# Substitutions in a minibinder for an Acetobacter outer membrane protein

The target is Outer Membrane Protein from Acetobacter.

Target sequence: MADDVTTVSTNTSWTNYNGGGTQSTDTPPDNATAGLGTGPTLNVTNGALLKIAGYLNLNAATINITDGATVSVVPGFLGAGGDITNAAGGTINIDGGTLTVSNQFNGNQAVYNITNGTLSVGNDFNGNQAVYNIYKGGVLGPVRS

Starting binder sequence: MRKLKKKIYRLRNEDNTDYIIYVYKYEDDDEDMYTIKMYNKDGSKNVKLPFIEVDDDDELLIR

Co-folded model of the target and the binder:
């Protein structure tokens, strides 16, 4: 069965996430890549660490990072990536969670809602034309060293 | 009744180019929200990201 909602509640590692774009050609070959809708939802919760070793391609997806969970986008094969990419907008909701992007943040055309949690960017920040809504306890900033 | 306030910060990147942070504050009975939009003055995409936080007193801090 195709499903436009994916929930990660245990520590998980993926090569890429492609959101509502064309079907992923990389790992994971899970339900998130089969039968994608026009605006899929990714939930990362329950304190889980989702490591994406390559690219997080938002592509109109909604990503919810809650309940102490972390999404960590790091370089992948041969050190490539560690980036968020965004061609079609989307939404990232952080509520008690953390999103860390080790390399480039290309946030154009997307909305980021941050409550009691953190969005950290390691290197380049390309956030023009994006909207950052920050509520109590929300943090947007560079990776602290 | 929700109230919108706007504030503009002009800050300087480490390479001495300018960027602009637009801050919009919406006040609600239960909590405040700050909407942030960031632009380099010359339209370039790479911005040195400042540290932006809304603390437990609903105050926006930009460093």
């Amino acid at each position: 069965m195709a499903d436009d909602v994916t929930t990660v509640s245990t520590n998980t590692s993926w090569t890429n996430y492609n959101g509502g774009g064309t079907q992923s050609t990389d790992t994971p070959p899970d339900n998130a890549t089969a039968g994608l809708g026009t605006g899929p939802t990714l939930n990362v919760t329950n304190g889980a660490l989702l490591k994406i070793a390559g690219y997080l391609n938002l592509n109109a997806a909604t990503i919810n990072i809650t309940d102490g969970a972390t999404v960590s986008v790091v370089p992948g094969f041969l050190g490539a990536g560690g980036d968020i990419t965004n061609a079609a907008g989307g939404t990232i909701n952080i509520d008690g969670g953390t999103l860390t992007v080790s390399n480039q943040f290309n946030g154009n055309q997307a909305v980021y809602n941050i409550t009691n949690g953190t969005l950290s960017v390691g290197n380049d920040f390309n956030g023009n034309q994006a909207v950052y809504n920050i509520y109590k306890g929300g943090v947007l900033g560079p990776v602290r060293s | 009744m929700r109230k919108l306030k706007k504030k503009i910060y002009r800050l300087r990147n480490e390479d001495n180019t300018d960027y602009i942070i637009y801050v919009y504050k919406y006040e609600d009975d239960d909590e405040d929200m700050y909407t942030i939009k960031m632009y380099n003055k010359d339209g370039s995409k790479n911005v040195k990201l400042p540290f932006i936080e809304v603390d437990d007193d609903d105050e926006l801090l930009i460093r």

All structures here are predicted, and every judgement of binding is computed from them rather than measured.

## The strands that pair with the target

Step 1. Once Ile36Asn and Phe51Tyr are introduced into the starting binder, the predicted interaction weakens greatly. Binder Ile36, in strand 3, makes a backbone hydrogen bond with target Tyr132 and rests against target Ile134, while binder Phe51, in strand 4, meets target Val139 and Arg144. The variant cannot be placed reliably on the target. A polar amide beside Ile134 is a plausible cause, although this pair cannot separate the two effects. The starting sequence remains the working design.

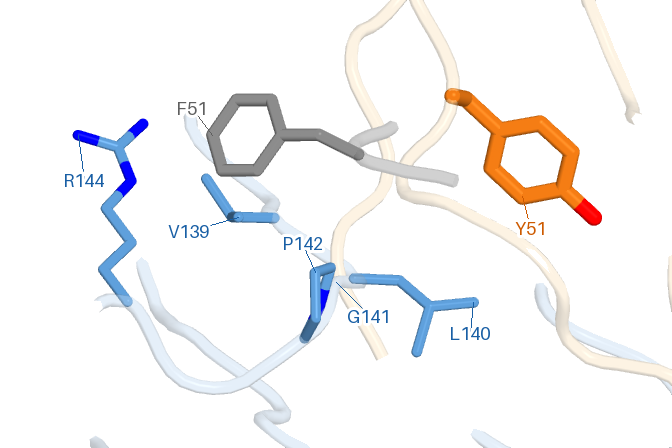
Phe51Tyr, overlaid on the earlier pose near target Val139 and Arg144, with the old side chain gray, the new one orange and target residues blue. Dashes in these pictures mark polar contacts in a single prediction; the text counts only contacts that most of the models share.

Step 2. Ile36Gly and Pro50Arg, applied to the working design, yield a far looser predicted binder with no dependable pose, and are discarded. Glycine removes the side chain that covers target Ile134. Binder Pro50 only grazes target Leu140 to Pro142, but its ring restrains a loop, so both substitutions may add unwanted flexibility.

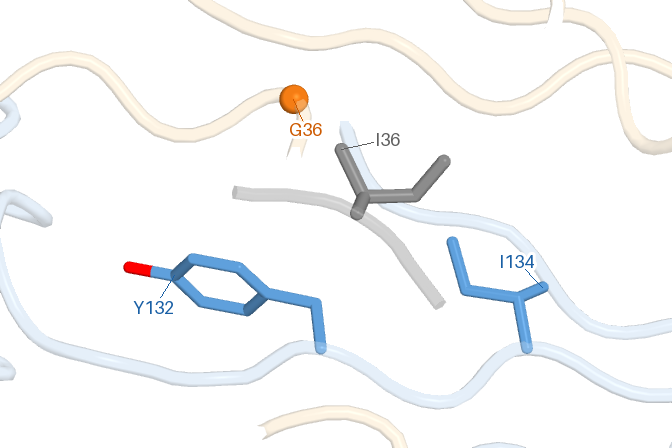
Ile36Gly, overlaid on the earlier pose, with target Tyr132 and Ile134.

Step 3. Versus the working design, the Met38Ala and Val54Glu variant is predicted to be much the weaker binder. Binder Met38 lies against target Phe125 and Tyr132. Binder Val54 contacts target Ile134, Tyr135 and Lys136 and pairs with the backbone of Gly137 and Gly138. The variant has no convincing pose, perhaps because it shrinks one nonpolar contact and puts a charge into another. It is dropped.

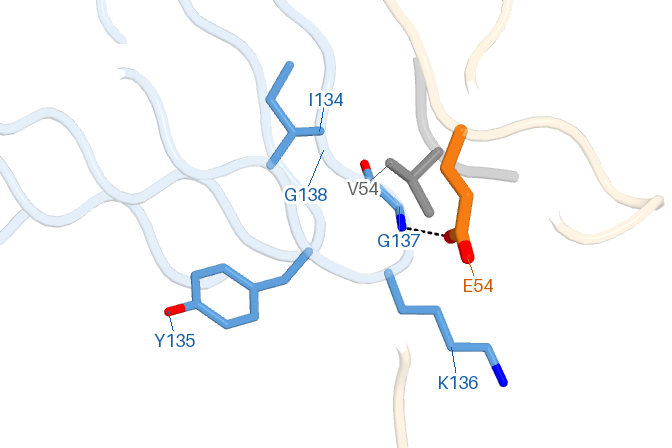
Val54Glu beside target Ile134 through Gly138.

Step 4. Where Met38Arg and Glu53Pro are made, predicted affinity falls steeply. No reliable complex emerges, and neither substitution is kept. Arginine would bring a charge to the target's Phe125 and Tyr132 rings. Proline, replacing a glutamate that leans on target Val139, lacks a backbone NH and may distort strand 4. Either could explain the loss.

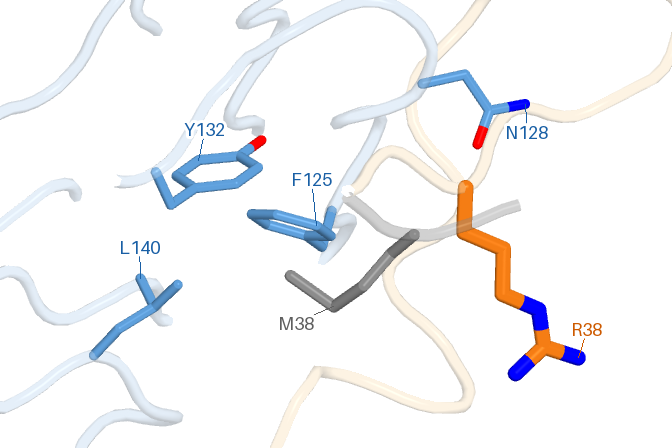
Met38Arg, overlaid on the earlier pose, with target Phe125, Asn128, Tyr132 and Leu140.

Step 5. The change is Met33Ala with Asp58Lys, and the modelled hold is neither appreciably tighter nor looser. Binder Ala33 retains methionine's contacts with target Asn133 and Tyr135 and adds Ile134, suggesting that a long side chain is unnecessary. Binder Lys58 settles against target Lys136, which aspartate hardly reaches, while the backbone hydrogen bond from binder Ser44 to target Asn128 disappears. The working design stands.

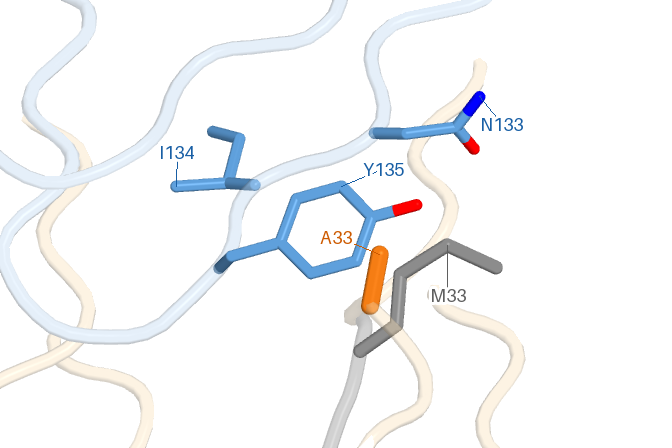
Met33Ala with target Asn133, Ile134 and Tyr135.

## The loop beside target Phe125 and the neighbouring strand

Step 6. With Ser44Glu and Pro50Lys, the predicted hold loosens drastically, and the pair is rejected. Originally, binder Ser44 bonds to target Asn128 and binder Pro50 sits near target Pro142; the new contacts are too uncertain to describe. Both replacements of Pro50 accompany large losses, which may reflect lost rigidity or added positive charge, but neither occurs alone.

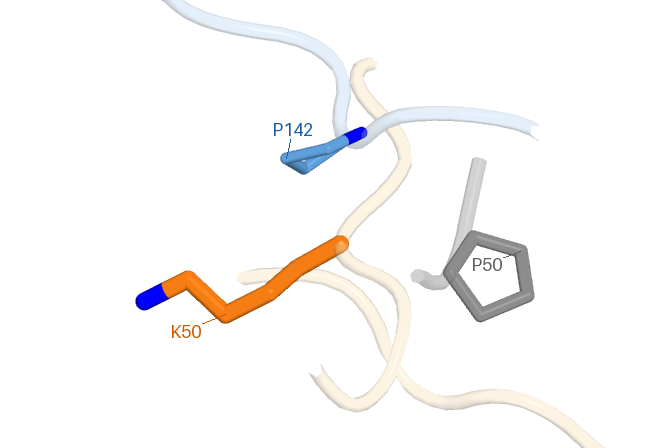
Pro50Lys near target Pro142.

Step 7. Once Asn46His and Asp58Ser are introduced, the computed interaction persists essentially unaltered. Binder His46 gives up asparagine's backbone hydrogen bond to target Asn126 and merely brushes target Asp124. Binder position 58 stays in marginal contact with target Lys136. The loop bond appears dispensable, but the pair is not adopted.

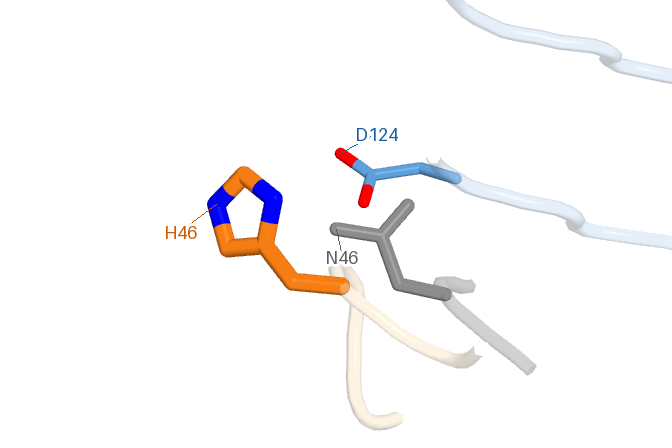
Asn46His near target Asp124, with the old binder overlaid on the new pose.

Step 8. Tyr34Trp and Lys45Phe together yield a looser predicted binder and are set aside. Binder Trp34 keeps the backbone pairing with target Ile134, and binder Phe45 touches target Asn126 as lysine does. Binder Lys37 gains contact with target Val131, while binder Ser44 loses its bond to target Asn128. That same loss is tolerated in step 5, so the contacts do not explain the decline.

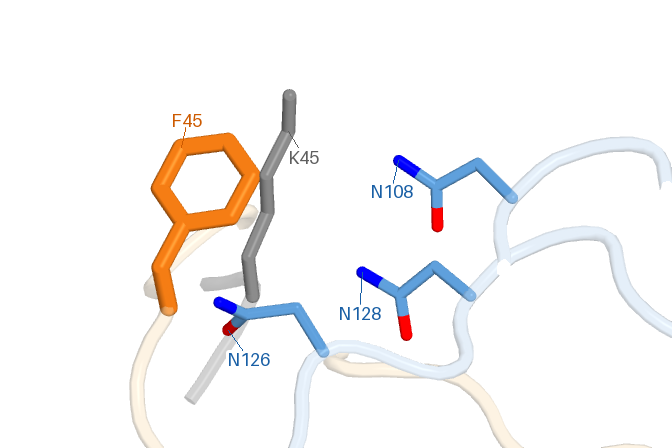
Lys45Phe with target Asn108, Asn126 and Asn128.

Step 9. Versus the working design, the Glu31Ala and Leu49Lys variant is expected to bind about equally well. Binder Ala31 loses contact with target Tyr135. Binder Leu49 spans target Val121, Phe125, Leu140 and Gly141, whereas lysine only skims Phe125, and binder Lys45 leaves target Asn126. New packing between binder Pro50 and target Phe125 may compensate. Neither substitution is carried forward.

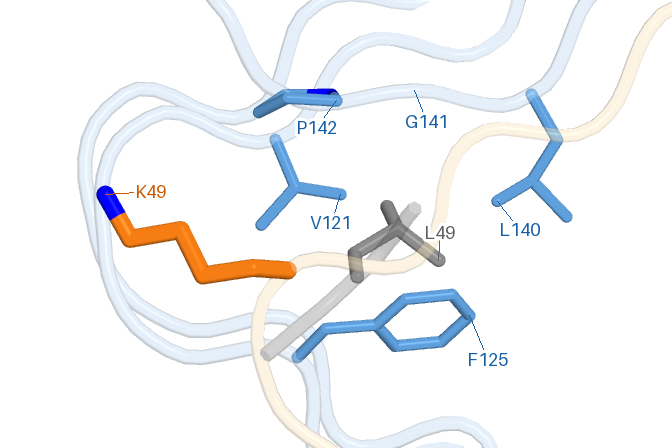
Leu49Lys with target Val121, Phe125 and Leu140 through Pro142.

Step 10. Where Tyr39His and Asn46Tyr are made, predicted affinity is roughly preserved. Binder position 39 remains at the fringe of target Asn128. Binder Tyr46 trades a backbone hydrogen bond for packing across target Gln104, Asp124, Phe125 and Asn126. Binder Tyr19 also reaches Phe125, and the bond from binder Ser44 is lost. Broader contact brings no clear gain, so the working design stays.

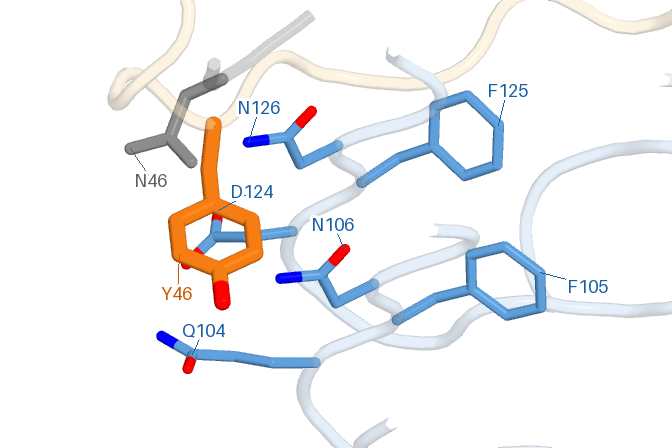
Asn46Tyr with target Gln104, Asp124, Phe125 and Asn126.

Step 11. The change is Tyr39Thr with Val47Arg, and its predicted effect on the hold is negligible. Binder Thr39 still scarcely meets target Asn128, and binder Ser44 again loses its bond there. Binder Arg47 preserves the backbone hydrogen bond with target Phe125, which may be why so different a side chain is tolerated. The pair is not retained.

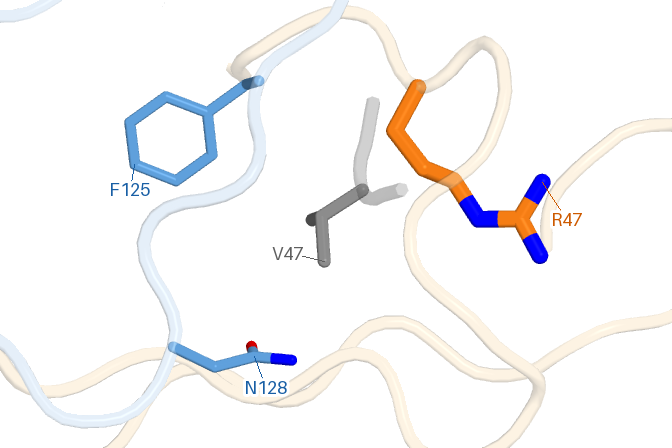
Val47Arg with target Phe125 and Asn128.

Step 12. With Thr35Lys and Ser44Gln, the modelled hold is about unchanged. Binder Lys35 reaches target Val131 but forfeits threonine's hydrogen bond to target Asn133, possibly an even exchange. In the binder's loop, Gln44 makes no lasting contact in place of the bond to target Asn128, and Lys45 parts from target Asn126. The working design stays as it is.

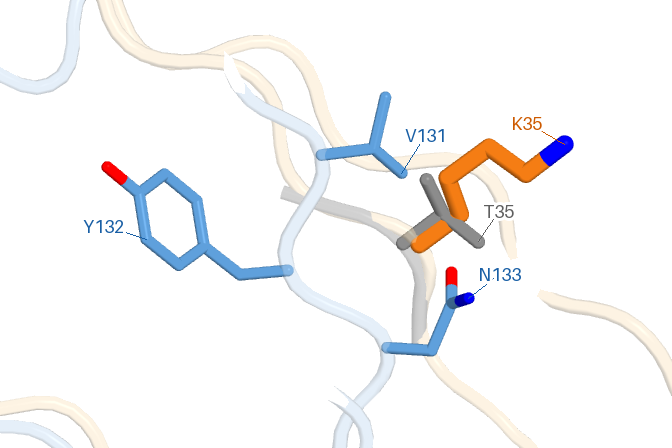
Thr35Lys with target Val131, Tyr132 and Asn133.

## The strand edge around target Ile134

Step 13. Once Tyr34Ile and Val54Glu are introduced, the predicted interaction weakens severely. Binder Tyr34 pairs with the backbone of target Ile134, and binder Val54 packs against that same residue. The variant finds no trustworthy pose and is discarded. Val54Glu now accompanies a large loss with two different partners, suggesting that a carboxylate suits this site poorly despite nearby target Lys136.

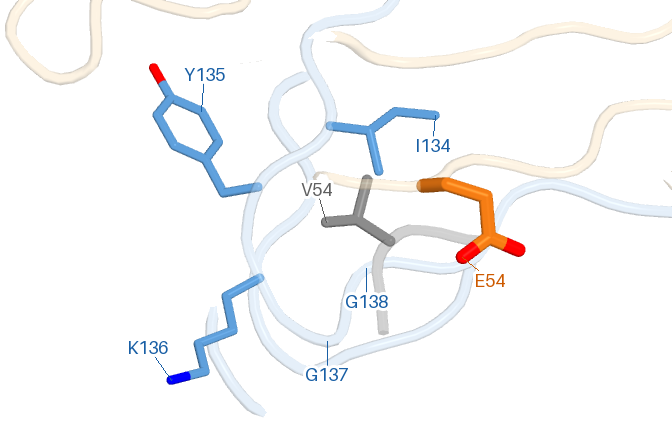
Val54Glu, overlaid on the earlier pose, with target Ile134 through Gly138.

Step 14. Ile36Pro and Ile52Gln, applied together, yield a much looser predicted binder whose placement is unresolved. Proline cannot donate a backbone hydrogen bond, which probably disrupts pairing with target Tyr132. Binder Ile52 covers target Ile134 and Leu140 and bonds to the latter's backbone, so glutamine would put a polar group among hydrocarbons. Both are rejected.

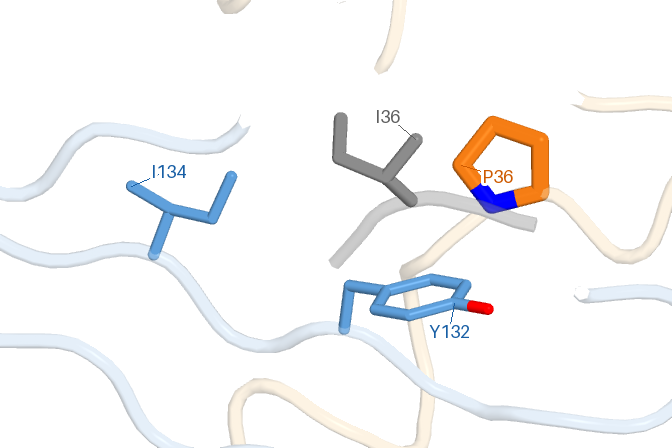
Ile36Pro, overlaid on the earlier pose, with target Tyr132 and Ile134.

Step 15. Versus the working design, the Ile36Met and Val47Ile variant is predicted to be a comparable binder. Binder Met36 keeps both the bond with target Tyr132 and the packing against target Ile134. Binder Ile47 adds packing to its bond with target Phe125, binder Asn46 bonds to target Asp124, and binder Arg63 no longer sits near the like-charged target Arg144. The pair is not adopted, but the contrast with asparagine, glycine and proline suggests that position 36 needs a sizeable nonpolar residue compatible with a strand.

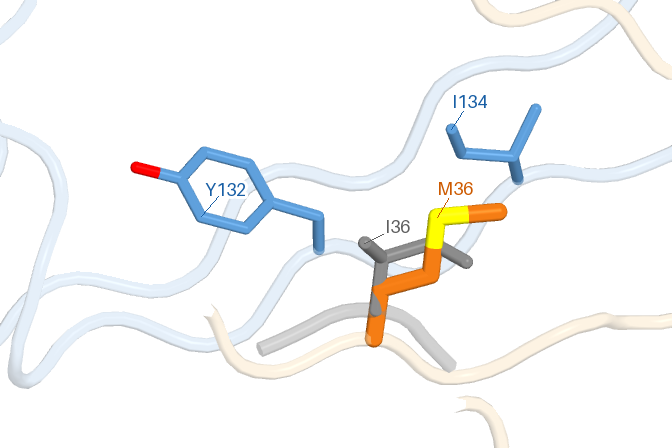
Ile36Met with target Tyr132 and Ile134.

Step 16. Where Asp32Ile and Thr35Gln are made, predicted affinity climbs. Binder Gln35 keeps the hydrogen bond to target Asn133 and also reaches target Val131, combining what threonine and lysine offer separately. Binder Ile32, like aspartate, only brushes target Ile134 to Lys136, although its preference for strands may steady the fold. Either substitution could be responsible, and both enter the working design.

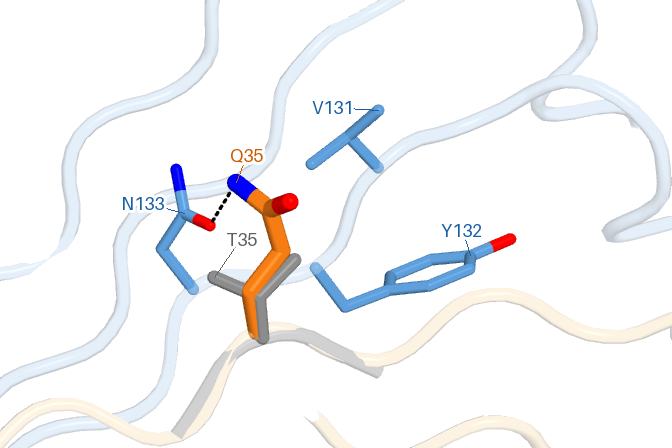
Thr35Gln with target Val131, Tyr132 and Asn133.

Step 17. The change is Tyr34Glu with Ser44His, and the computed hold is far looser than that of the new working design. No credible pose results, and the pair is dropped. Binder Ser44 by now has no persistent target contact, whereas binder Tyr34 pairs with target Ile134. Every replacement of Tyr34 accompanies a loss, smallest with tryptophan, so its ring may support the strand, though no variant isolates it.

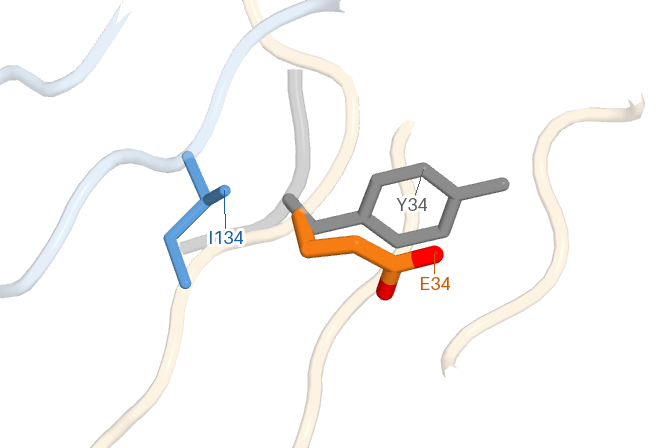
Tyr34Glu with target Ile134.

## Contacts at target Phe125 and Val139, and the scaffold behind them

Step 18. With Lys3Leu and Val47Thr, the predicted hold tightens, and both join the working design. Binder position 3, in strand 1, has no stable target contact before or after. Binder Thr47 retains the backbone bond with target Phe125 but loses the packing that valine has acquired there. The contacts do not account for the gain; an effect on the binder's own fold is possible.

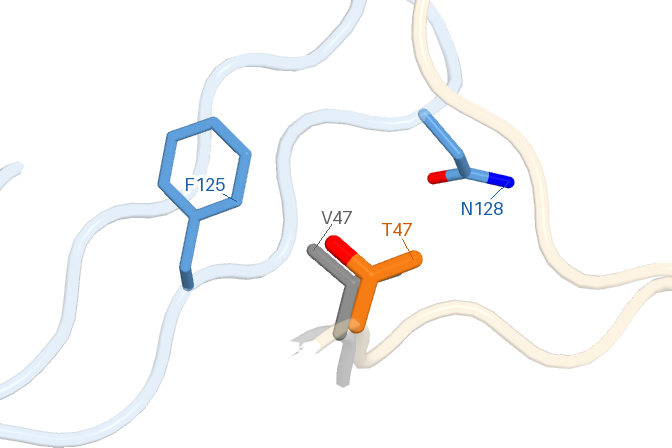
Val47Thr with target Phe125 and Asn128.

Step 19. Once Tyr22Asn and Phe51Tyr are introduced, the modelled interaction strengthens, and both are kept. Binder position 22, in strand 2, makes no sustained target contact in either form, and binder Tyr51 rests on target Val139 just as phenylalanine does. The source of the gain is therefore unclear. Because Phe51Tyr is accommodated here, Ile36Asn is the likelier cause of the loss in step 1.

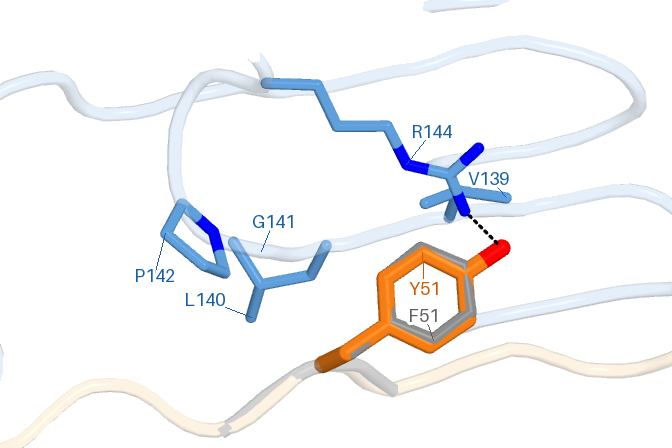
Phe51Tyr with target Val139 through Pro142 and Arg144.

## The whole interface

The best design carries Lys3Leu, Tyr22Asn, Asp32Ile, Thr35Gln, Val47Thr and Phe51Tyr, and is predicted to bind far better than the starting sequence.

Final binder sequence: MRLLKKKIYRLRNEDNTDYIINVYKYEDDDEIMYQIKMYNKDGSKNTKLPYIEVDDDDELLIR

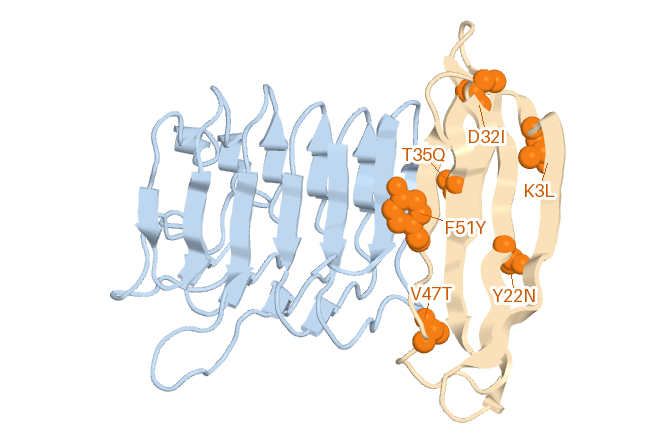
The final complex, with the target pale blue, the binder pale orange and side chains that differ from the start as orange spheres.

The predictions favor a binder that pairs with the target's backbone. Binder Tyr34 and Ile36 bond to target Ile134 and Tyr132, binder Ile52 to target Leu140, binder Val54 to target Gly137 and Gly138, and binder Thr47 to target Phe125.

Around these bonds, they favor nonpolar side chains over target Phe125, Tyr132, Ile134 and Leu140: isoleucine or methionine at binder position 36, methionine at 38, isoleucine at 52 and valine at 54. An aromatic ring at binder position 51 suits target Val139, and glutamine at 35 reaches both target Val131 and Asn133. At the rim of the final model, binder Asp56 makes a backbone hydrogen bond to target Lys136, and binder Asp58 forms a salt bridge with it. Position 58 nevertheless tolerates substitution in the starting binder, as do 31, 33, 39, 46, 47 and 49.

Because the substitutions come in pairs, cautions about single residues remain inferences. The predictions favor keeping binder Tyr34 and Pro50, avoiding proline or glycine within the pairing strands, and keeping very small, polar or charged side chains out of binder positions 36, 38, 52 and 54.